Researcher: The target is the laminin G-like domain of rat contactin-associated protein like 5-3, and the binder is an 80-residue minibinder.

Target: NAVSFSTEASYLHFPTSHVEFSIDISFFFKTTALSGVFIENLGIKDFLRLELSSPSEVTFAIDVGNGPTELLVQSPSPLNDNQWHYIQAERNLKETSLQVDNFPRIMRETTEKGHFQLQLNSQMFVGGTSSRQKGFLGCIRSLHLNGQNIDLEERGMVTSGVRPGC

Starting design: SREIADFLKGLMRSRERARRWLEEQSGRLTDDQIDALGEIVADHFDRDERIRFILILQDAFPRERAKRFLNSFNRRLAAR

Structure prediction before any mutation:
Amino acid sequence: NAVSFSTEASYLHFPTSHVEFSIDISFFFKTTALSGVFIENLGIKDFLRLELSSPSEVTFAIDVGNGPTELLVQSPSPLNDNQWHYIQAERNLKETSLQVDNFPRIMRETTEKGHFQLQLNSQMFVGGTSSRQKGFLGCIRSLHLNGQNIDLEERGMVTSGVRPGC
Amino acid sequence: SREIADFLKGLMRSRERARRWLEEQSGRLTDDQIDALGEIVADHFDRDERIRFILILQDAFPRERAKRFLNSFNRRLAAR
Repeated sequence: NAVSFSTEASYLHFPTSHVEFSIDISFFFKTTALSGVFIENLGIKDFLRLELSSPSEVTFAIDVGNGPTELLVQSPSPLNDNQWHYIQAERNLKETSLQVDNFPRIMRETTEKGHFQLQLNSQMFVGGTSSRQKGFLGCIRSLHLNGQNIDLEERGMVTSGVRPGC
Repeated sequence: SREIADFLKGLMRSRERARRWLEEQSGRLTDDQIDALGEIVADHFDRDERIRFILILQDAFPRERAKRFLNSFNRRLAAR
């Protein structure tokens, strides 16, 4: 069940719960844009952001109170080619990782600096941010959070600029 | 169950004993049993016990089996 985001101000959001021990995010996207934020959560002390940072680069940034850890995957060809591409990003007590399509997974071990458990006490935004800047233009489908499918069509039916289908 | 939780807590008095037991179990447990383990830890462990167990389990289990445990654990926490 894909949805499309038609403006940079378009987004979906839902409450974040029970991610302090692990968060595992996966989805497919399709776009012709140069950049855009897929997912963001700006918690009280911590944050998480997944974005297309350039046509061929996906960035996963996470901050546990001691400054952001950033993982970058560079694609050998543009990801804004209007074809479906896969992203999987994870942070748990052992490691942070990011994978795009079938390229090698990038990993970094979790350190003891900063608070150990991720504390995201706010809304998870998809396709944009609460600031309505750098919003994603394109389609997203098959969003899973910690193994649970998020029904994007259901949430998109009540949000302007987000439509079922791609 | 409470009985399984108490057994696991006893094992965790020795990190190395717990790690070896979990390594053995990672090859024996079915997907349903890993899911049940996640639920037991969510239901019966306090915060510090959960952290210690998860760290040991992540060292003992292959990545995909540890992920299955974590997904079950997180799903159970959300339902509480």

How does the binder sit?

Modeller: The structures and binding outcomes here are all predictions, with no measured affinities behind them. The binder docks through helices 4 and 5. Its Ile51, Ile54, Leu55, Phe73 and Leu77 cover a hydrophobic loop patch formed by the target's Phe21, Leu93 and Phe116. Nearby, binder Arg63 and Lys67 form salt bridges with target Glu90 and Asp24, respectively.

Researcher: What does L70Q do in helix 5?

Modeller: It gives a poorer predicted binder. Leucine only grazes target Ser22 and Asn92, while glutamine hydrogen-bonds to Ser22. However, binder Arg50 and Ile51 lose target Phe21, and binder Gln58 loses its hydrogen bond to Asn92. Those losses may outweigh the gain.

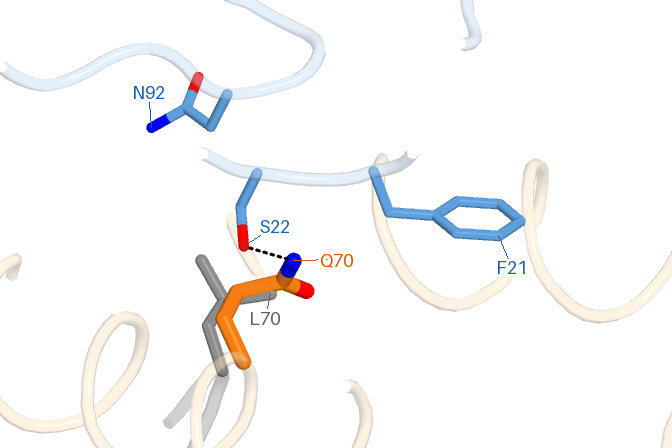
L70Q near target Phe21, Ser22 and Asn92, with the old side chain gray, the new one orange and target residues blue. Throughout, dashed lines are the polar contacts of just the one model drawn; the description keeps to bonds found in a majority of the models.

Researcher: And Q58L, in helix 4?

Modeller: That mutation is predicted to be beneficial and becomes the running best. Glutamine hydrogen-bonds to target Asn92 and, through a backbone contact, Lys94; leucine simply rests against both. Nonpolar packing may suit this spot because burying an amide costs it its water, though that is an inference.

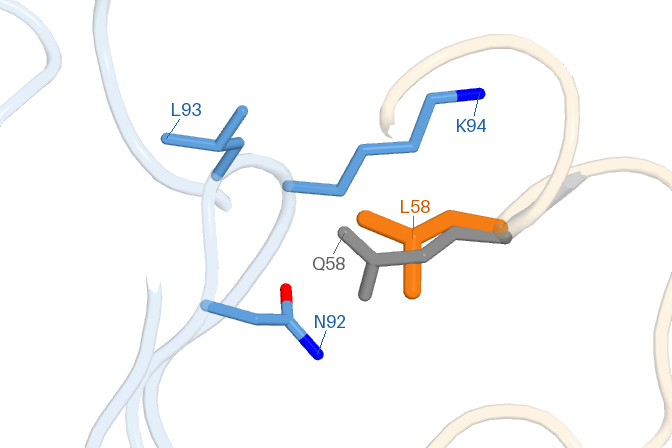
Q58L beside target Asn92, Leu93 and Lys94.

Researcher: What about reversing a helix 4 charge with R47E?

Modeller: It is predicted to be neutral and is not kept. Glutamate, like arginine, hydrogen-bonds to target Gln117, though with less packing. An amide can both donate and accept hydrogen bonds, which may explain why either charge serves.

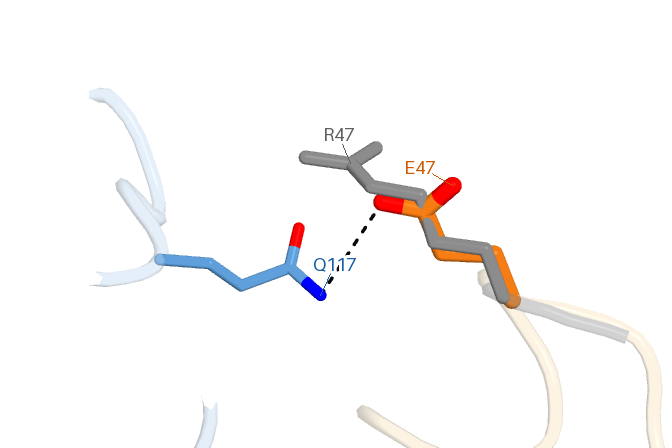
R47E beside target Gln117.

Researcher: How does R63K/F73D/A78F fare, all in helix 5?

Modeller: The calculation strongly disfavors it, and no reliable docking emerges. In the running best, binder Arg63 pairs with target Glu90, Phe73 lies against target Phe21, and Ala78 brushes target His18. Aspartate beside an aromatic patch is a plausible liability, but the mutations cannot be separated.

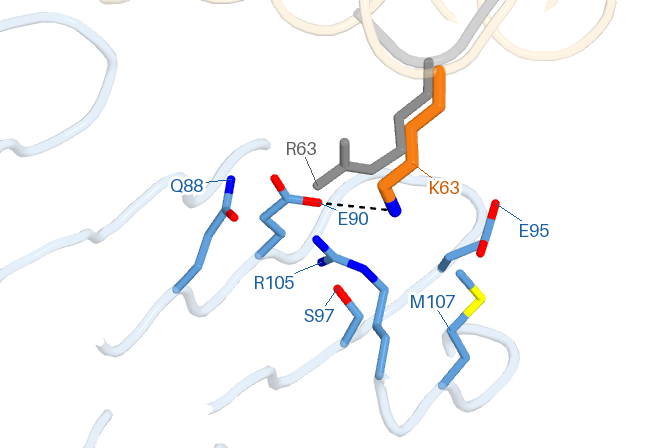
R63K amid target Gln88, Glu90, Glu95, Ser97, Arg105 and Met107.

Researcher: What happens with L70Y?

Modeller: The variant is a poorer predicted binder. Leucine touches target Ser22, and tyrosine extends that to Phe21 and Asn92, but binder Asn71 comes away from target Asn146. The ring may gain its contacts at its neighbor's expense.

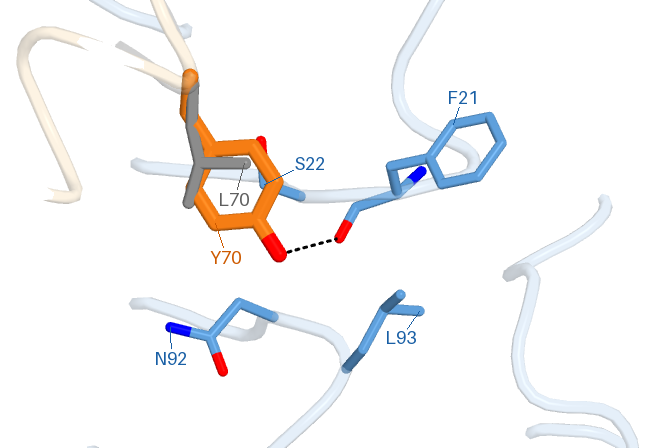
L70Y near target Phe21, Ser22, Asn92 and Leu93.

Researcher: And R47A/R63K/L70Q?

Modeller: This is predicted to be strongly deleterious. Binder Ala47 cannot hydrogen-bond to target Gln117. Lys63 keeps the salt bridge to target Glu90 but lacks arginine's packing against target Arg105, whose like charge stays close. Gln70 again bonds to target Ser22. Either loss could matter, and neither is isolated.

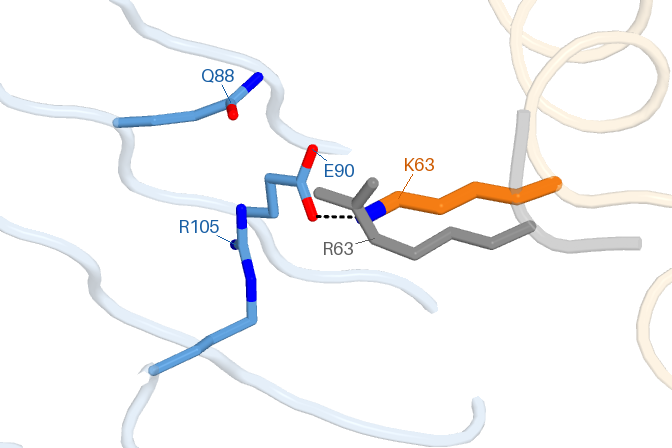
R63K beside target Gln88, Glu90 and Arg105.

Researcher: What if helix 5 carries R63F/K67M/F73M?

Modeller: Predicted binding is far poorer, and the binder docks differently. In the running best, its Arg63 and Lys67 both pair with target Glu90, and its Phe73 meets target Phe21. None of the replacements holds a lasting contact. Removing both positive charges plausibly releases an anchor, although losing the ring may contribute.

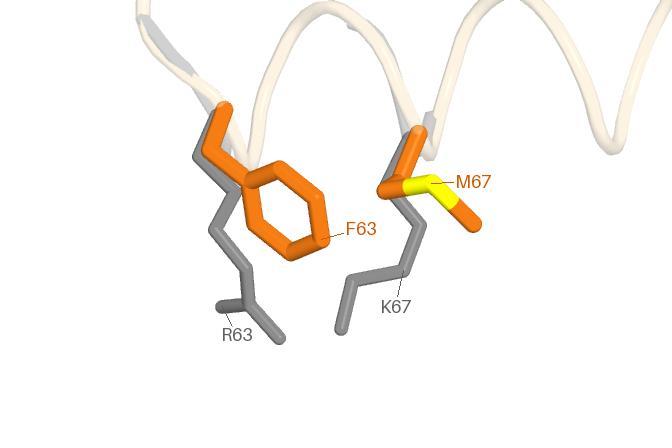
R63F and K67M with the old binder laid onto the new pose, where no target residue is near enough to be drawn.

Researcher: How about L70F?

Modeller: It is disfavored by the calculation. Phenylalanine reaches target Asn92 as well as Ser22, but binder Lys67 loses target Asp24, and binder Asn71 loses target Asn146. As with tyrosine, ring bulk here seems to disturb nearby contacts.

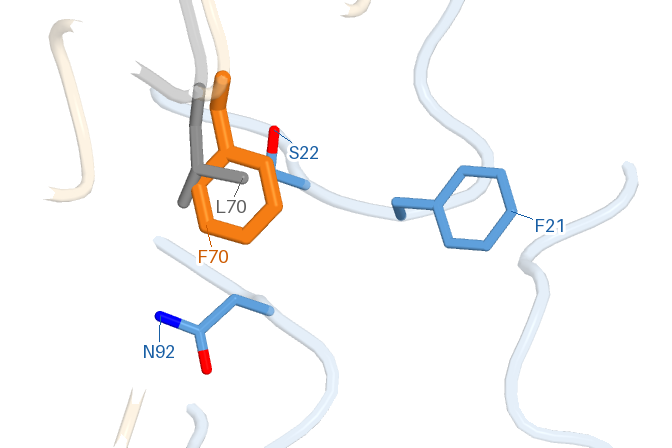
L70F near target Phe21, Ser22 and Asn92.

Researcher: What comes of D59E/N71Y/A78G?

Modeller: Together they are predicted to be neutral, so the running best stands. Binder Tyr71 keeps asparagine's contact with target Asn146, reaches Gly147 and hydrogen-bonds to Asp24. In helix 4, Glu59 gives up aspartate's salt bridge to target Lys94, while Gly78, like alanine, only skims target His18. Gains and losses may cancel.

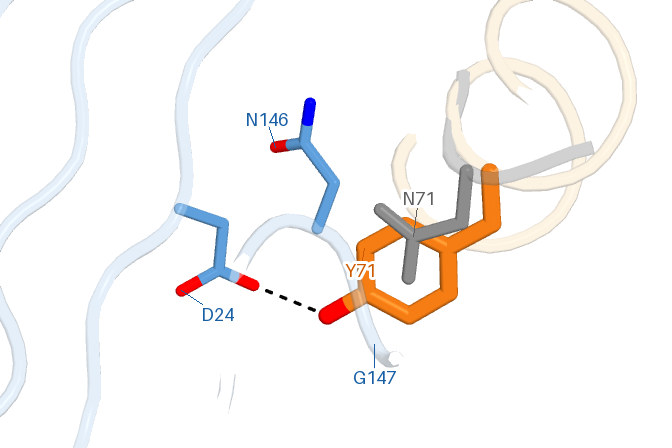
N71Y beside target Asp24, Asn146 and Gly147.

Researcher: And R15F/L58I/R63K, which reaches into helix 2?

Modeller: That is a much poorer predicted binder. Binder Phe15 removes a like charge near target Lys94 but makes no stable contact, and Ile58 retains leucine's partners. Lys63 pairs with target Glu95 instead of Glu90, and binder Arg50 loses target Phe21. R63K recurs in large predicted losses, but always in company, so it remains only a suspect.

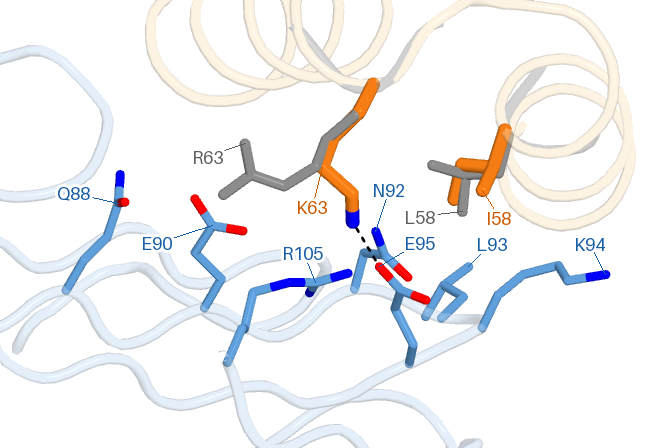
R63K and L58I near target Gln88, Glu90, Asn92, Leu93, Lys94, Glu95 and Arg105.

Researcher: What does L58R/L70F/F73M do?

Modeller: It is strongly disfavored by the calculation, with no trustworthy placement to inspect. Arginine would bring positive charge to where binder Leu58 meets target Lys94. L70F is already disfavored alone, and F73M removes a ring from against target Phe21. Any of these could contribute.

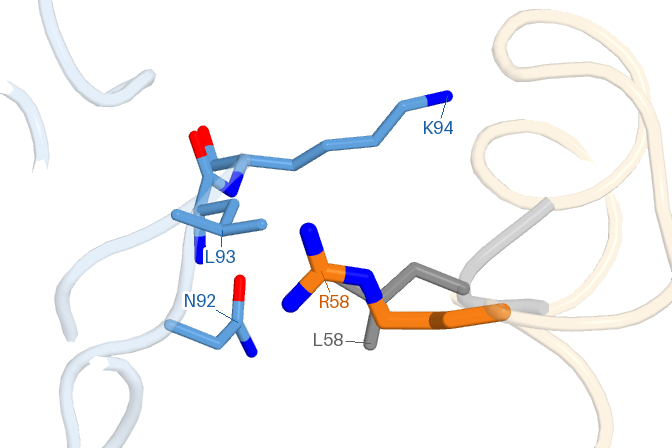
L58R near target Asn92, Leu93 and Lys94.

Researcher: And L58P/L70T/R75K?

Modeller: The predicted effect is severely deleterious, and the docking is uncertain. The original binder residues touch target Asn92 and Lys94, Ser22, and Gln148, respectively. Proline lacks the backbone NH that a helix uses, so it may distort helix 4, but its share is unknown.

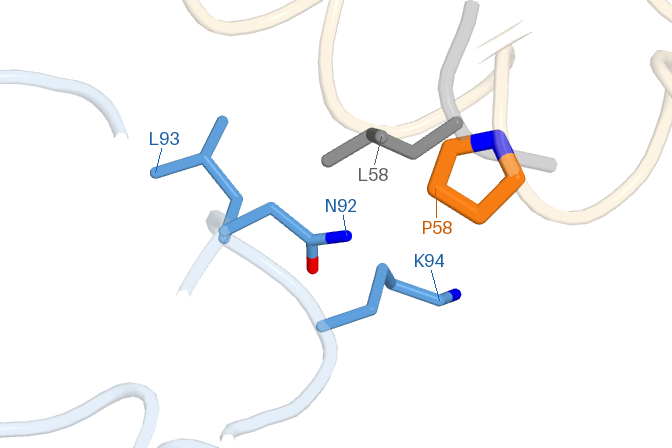
L58P near target Asn92, Leu93 and Lys94.

Researcher: How does R15H/L70K/N71K compare?

Modeller: It is a far poorer predicted binder, without a dependable pose. Binder Arg15 near target Lys94 becomes histidine, and lysines replace the uncharged residues facing target Ser22 and Asn146. Extra positive charge alongside binder Lys67 may be hard to accommodate, though no contacts are available to confirm that.

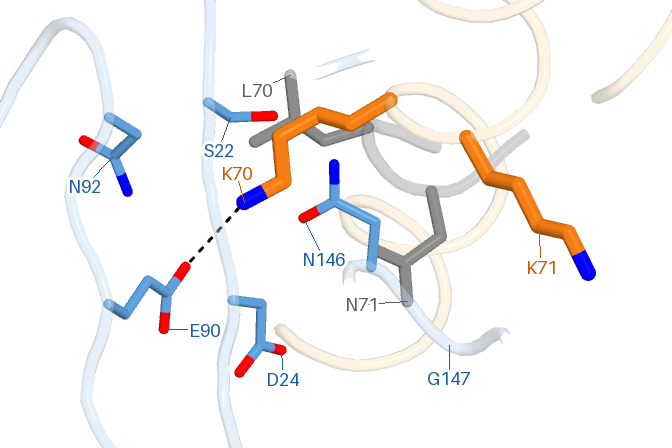
L70K and N71K near target Ser22, Asp24, Glu90, Asn92, Asn146 and Gly147.

Researcher: What about L55F/L58F/F73A?

Modeller: The calculation heavily disfavors it and finds no convincing docking. Rings replace the binder leucines lying along the target's Asn92 to Lys94 loop, while alanine strips away the ring facing target Phe21. Crowding in one place and a gap in another could explain it.

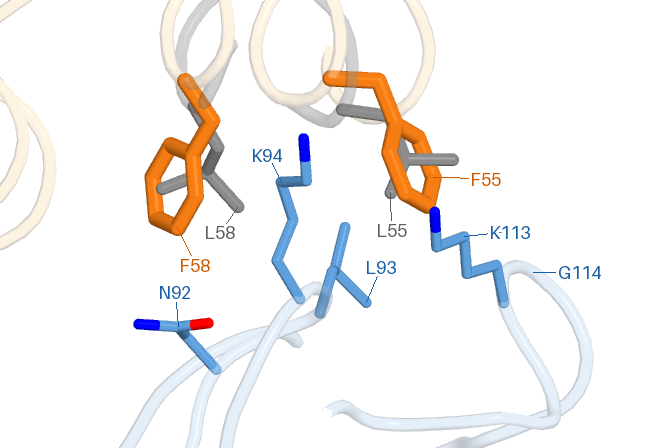
L55F and L58F near target Asn92, Leu93, Lys94, Lys113 and Gly114.

Researcher: And I51L/L55F/L77K?

Modeller: This variant is predicted to be deleterious. Binder Leu51 adds target Leu93 to its Phe21 contact, and Phe55 trades target Lys94 for Phe116. In helix 5, Lys77 gains a salt bridge to target Glu20 and a backbone hydrogen bond with His18, but loses leucine's contact with Phe21. An exposed ion pair may not repay lost hydrophobic packing, although the helix 4 mutations could also be responsible.

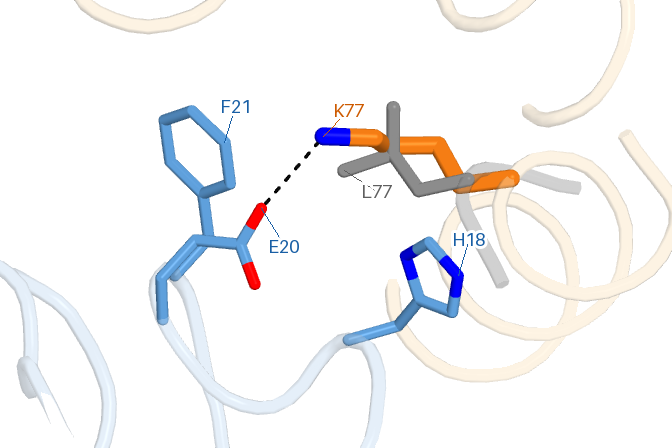
L77K beside target His18, Glu20 and Phe21.

Researcher: What happens with S14D/L70Q/N71Y?

Modeller: It is a better predicted binder and becomes the running best. Binder position 14, in a loop, has no lasting target contact before or after. Gln70 adds a hydrogen bond to target Ser22, while Tyr71 bonds to target Asp24 and lies against Asn146 and Gly147. Binder Ile51 gains target Leu93, though Leu55 loses Lys94 and Lys67 loses Asp24. L70Q alone is disfavored in the starting design, so context seems to matter, and no single mutation can take the credit.

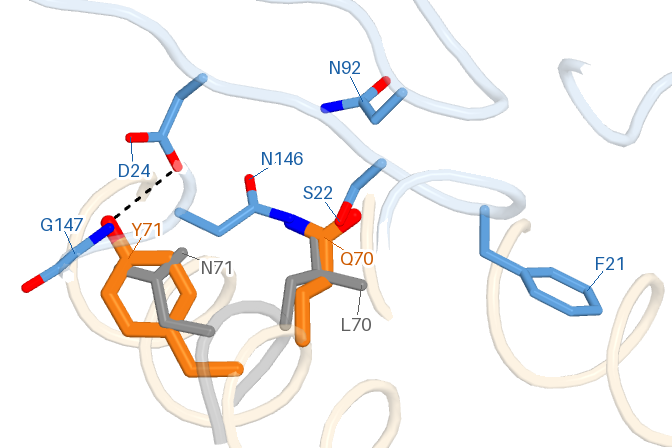
N71Y and L70Q near target Phe21, Ser22, Asp24, Asn92, Asn146 and Gly147.

Researcher: Which design is best overall?

Modeller: The one carrying S14D/Q58L/L70Q/N71Y. It is a much better predicted binder than the start, with a confidently modelled interface.

Final design: SREIADFLKGLMRDRERARRWLEEQSGRLTDDQIDALGEIVADHFDRDERIRFILILLDAFPRERAKRFQYSFNRRLAAR

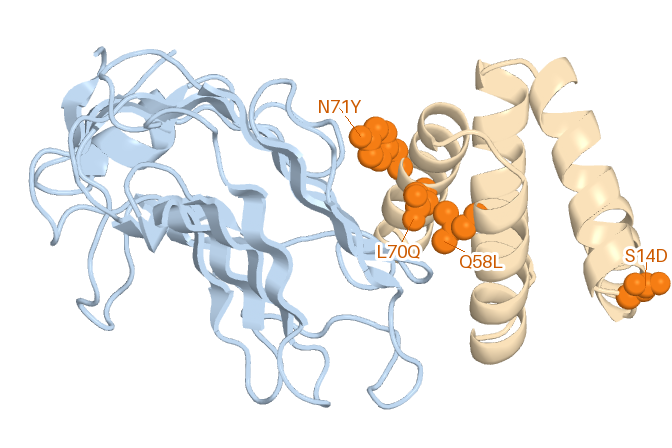
The final complex, with the target pale blue, the binder pale orange and side chains differing from the start as orange spheres.

Researcher: So what does this target want from a binder?

Modeller: The predictions favor hydrophobic cover for target Phe21, Leu93 and Phe116, supplied by binder Ile51, Ile54, Leu55, Phe73 and Leu77, with Leu58 against target Asn92 and Lys94. Around that, the best design has binder Arg63 and Lys67 paired with target Glu90, Asp59 with target Lys94, and a hydrogen-bonding residue at binder position 47 for target Gln117. Binder Gln70 and Tyr71, facing target Ser22 and Asp24, are favored as part of a combination.

The predictions disfavor aromatic rings at binder position 70. They also argue against replacing binder Arg63 or Phe73, exchanging Leu58, or putting lysine at 70, 71 or 77, though that evidence comes only from combined mutations.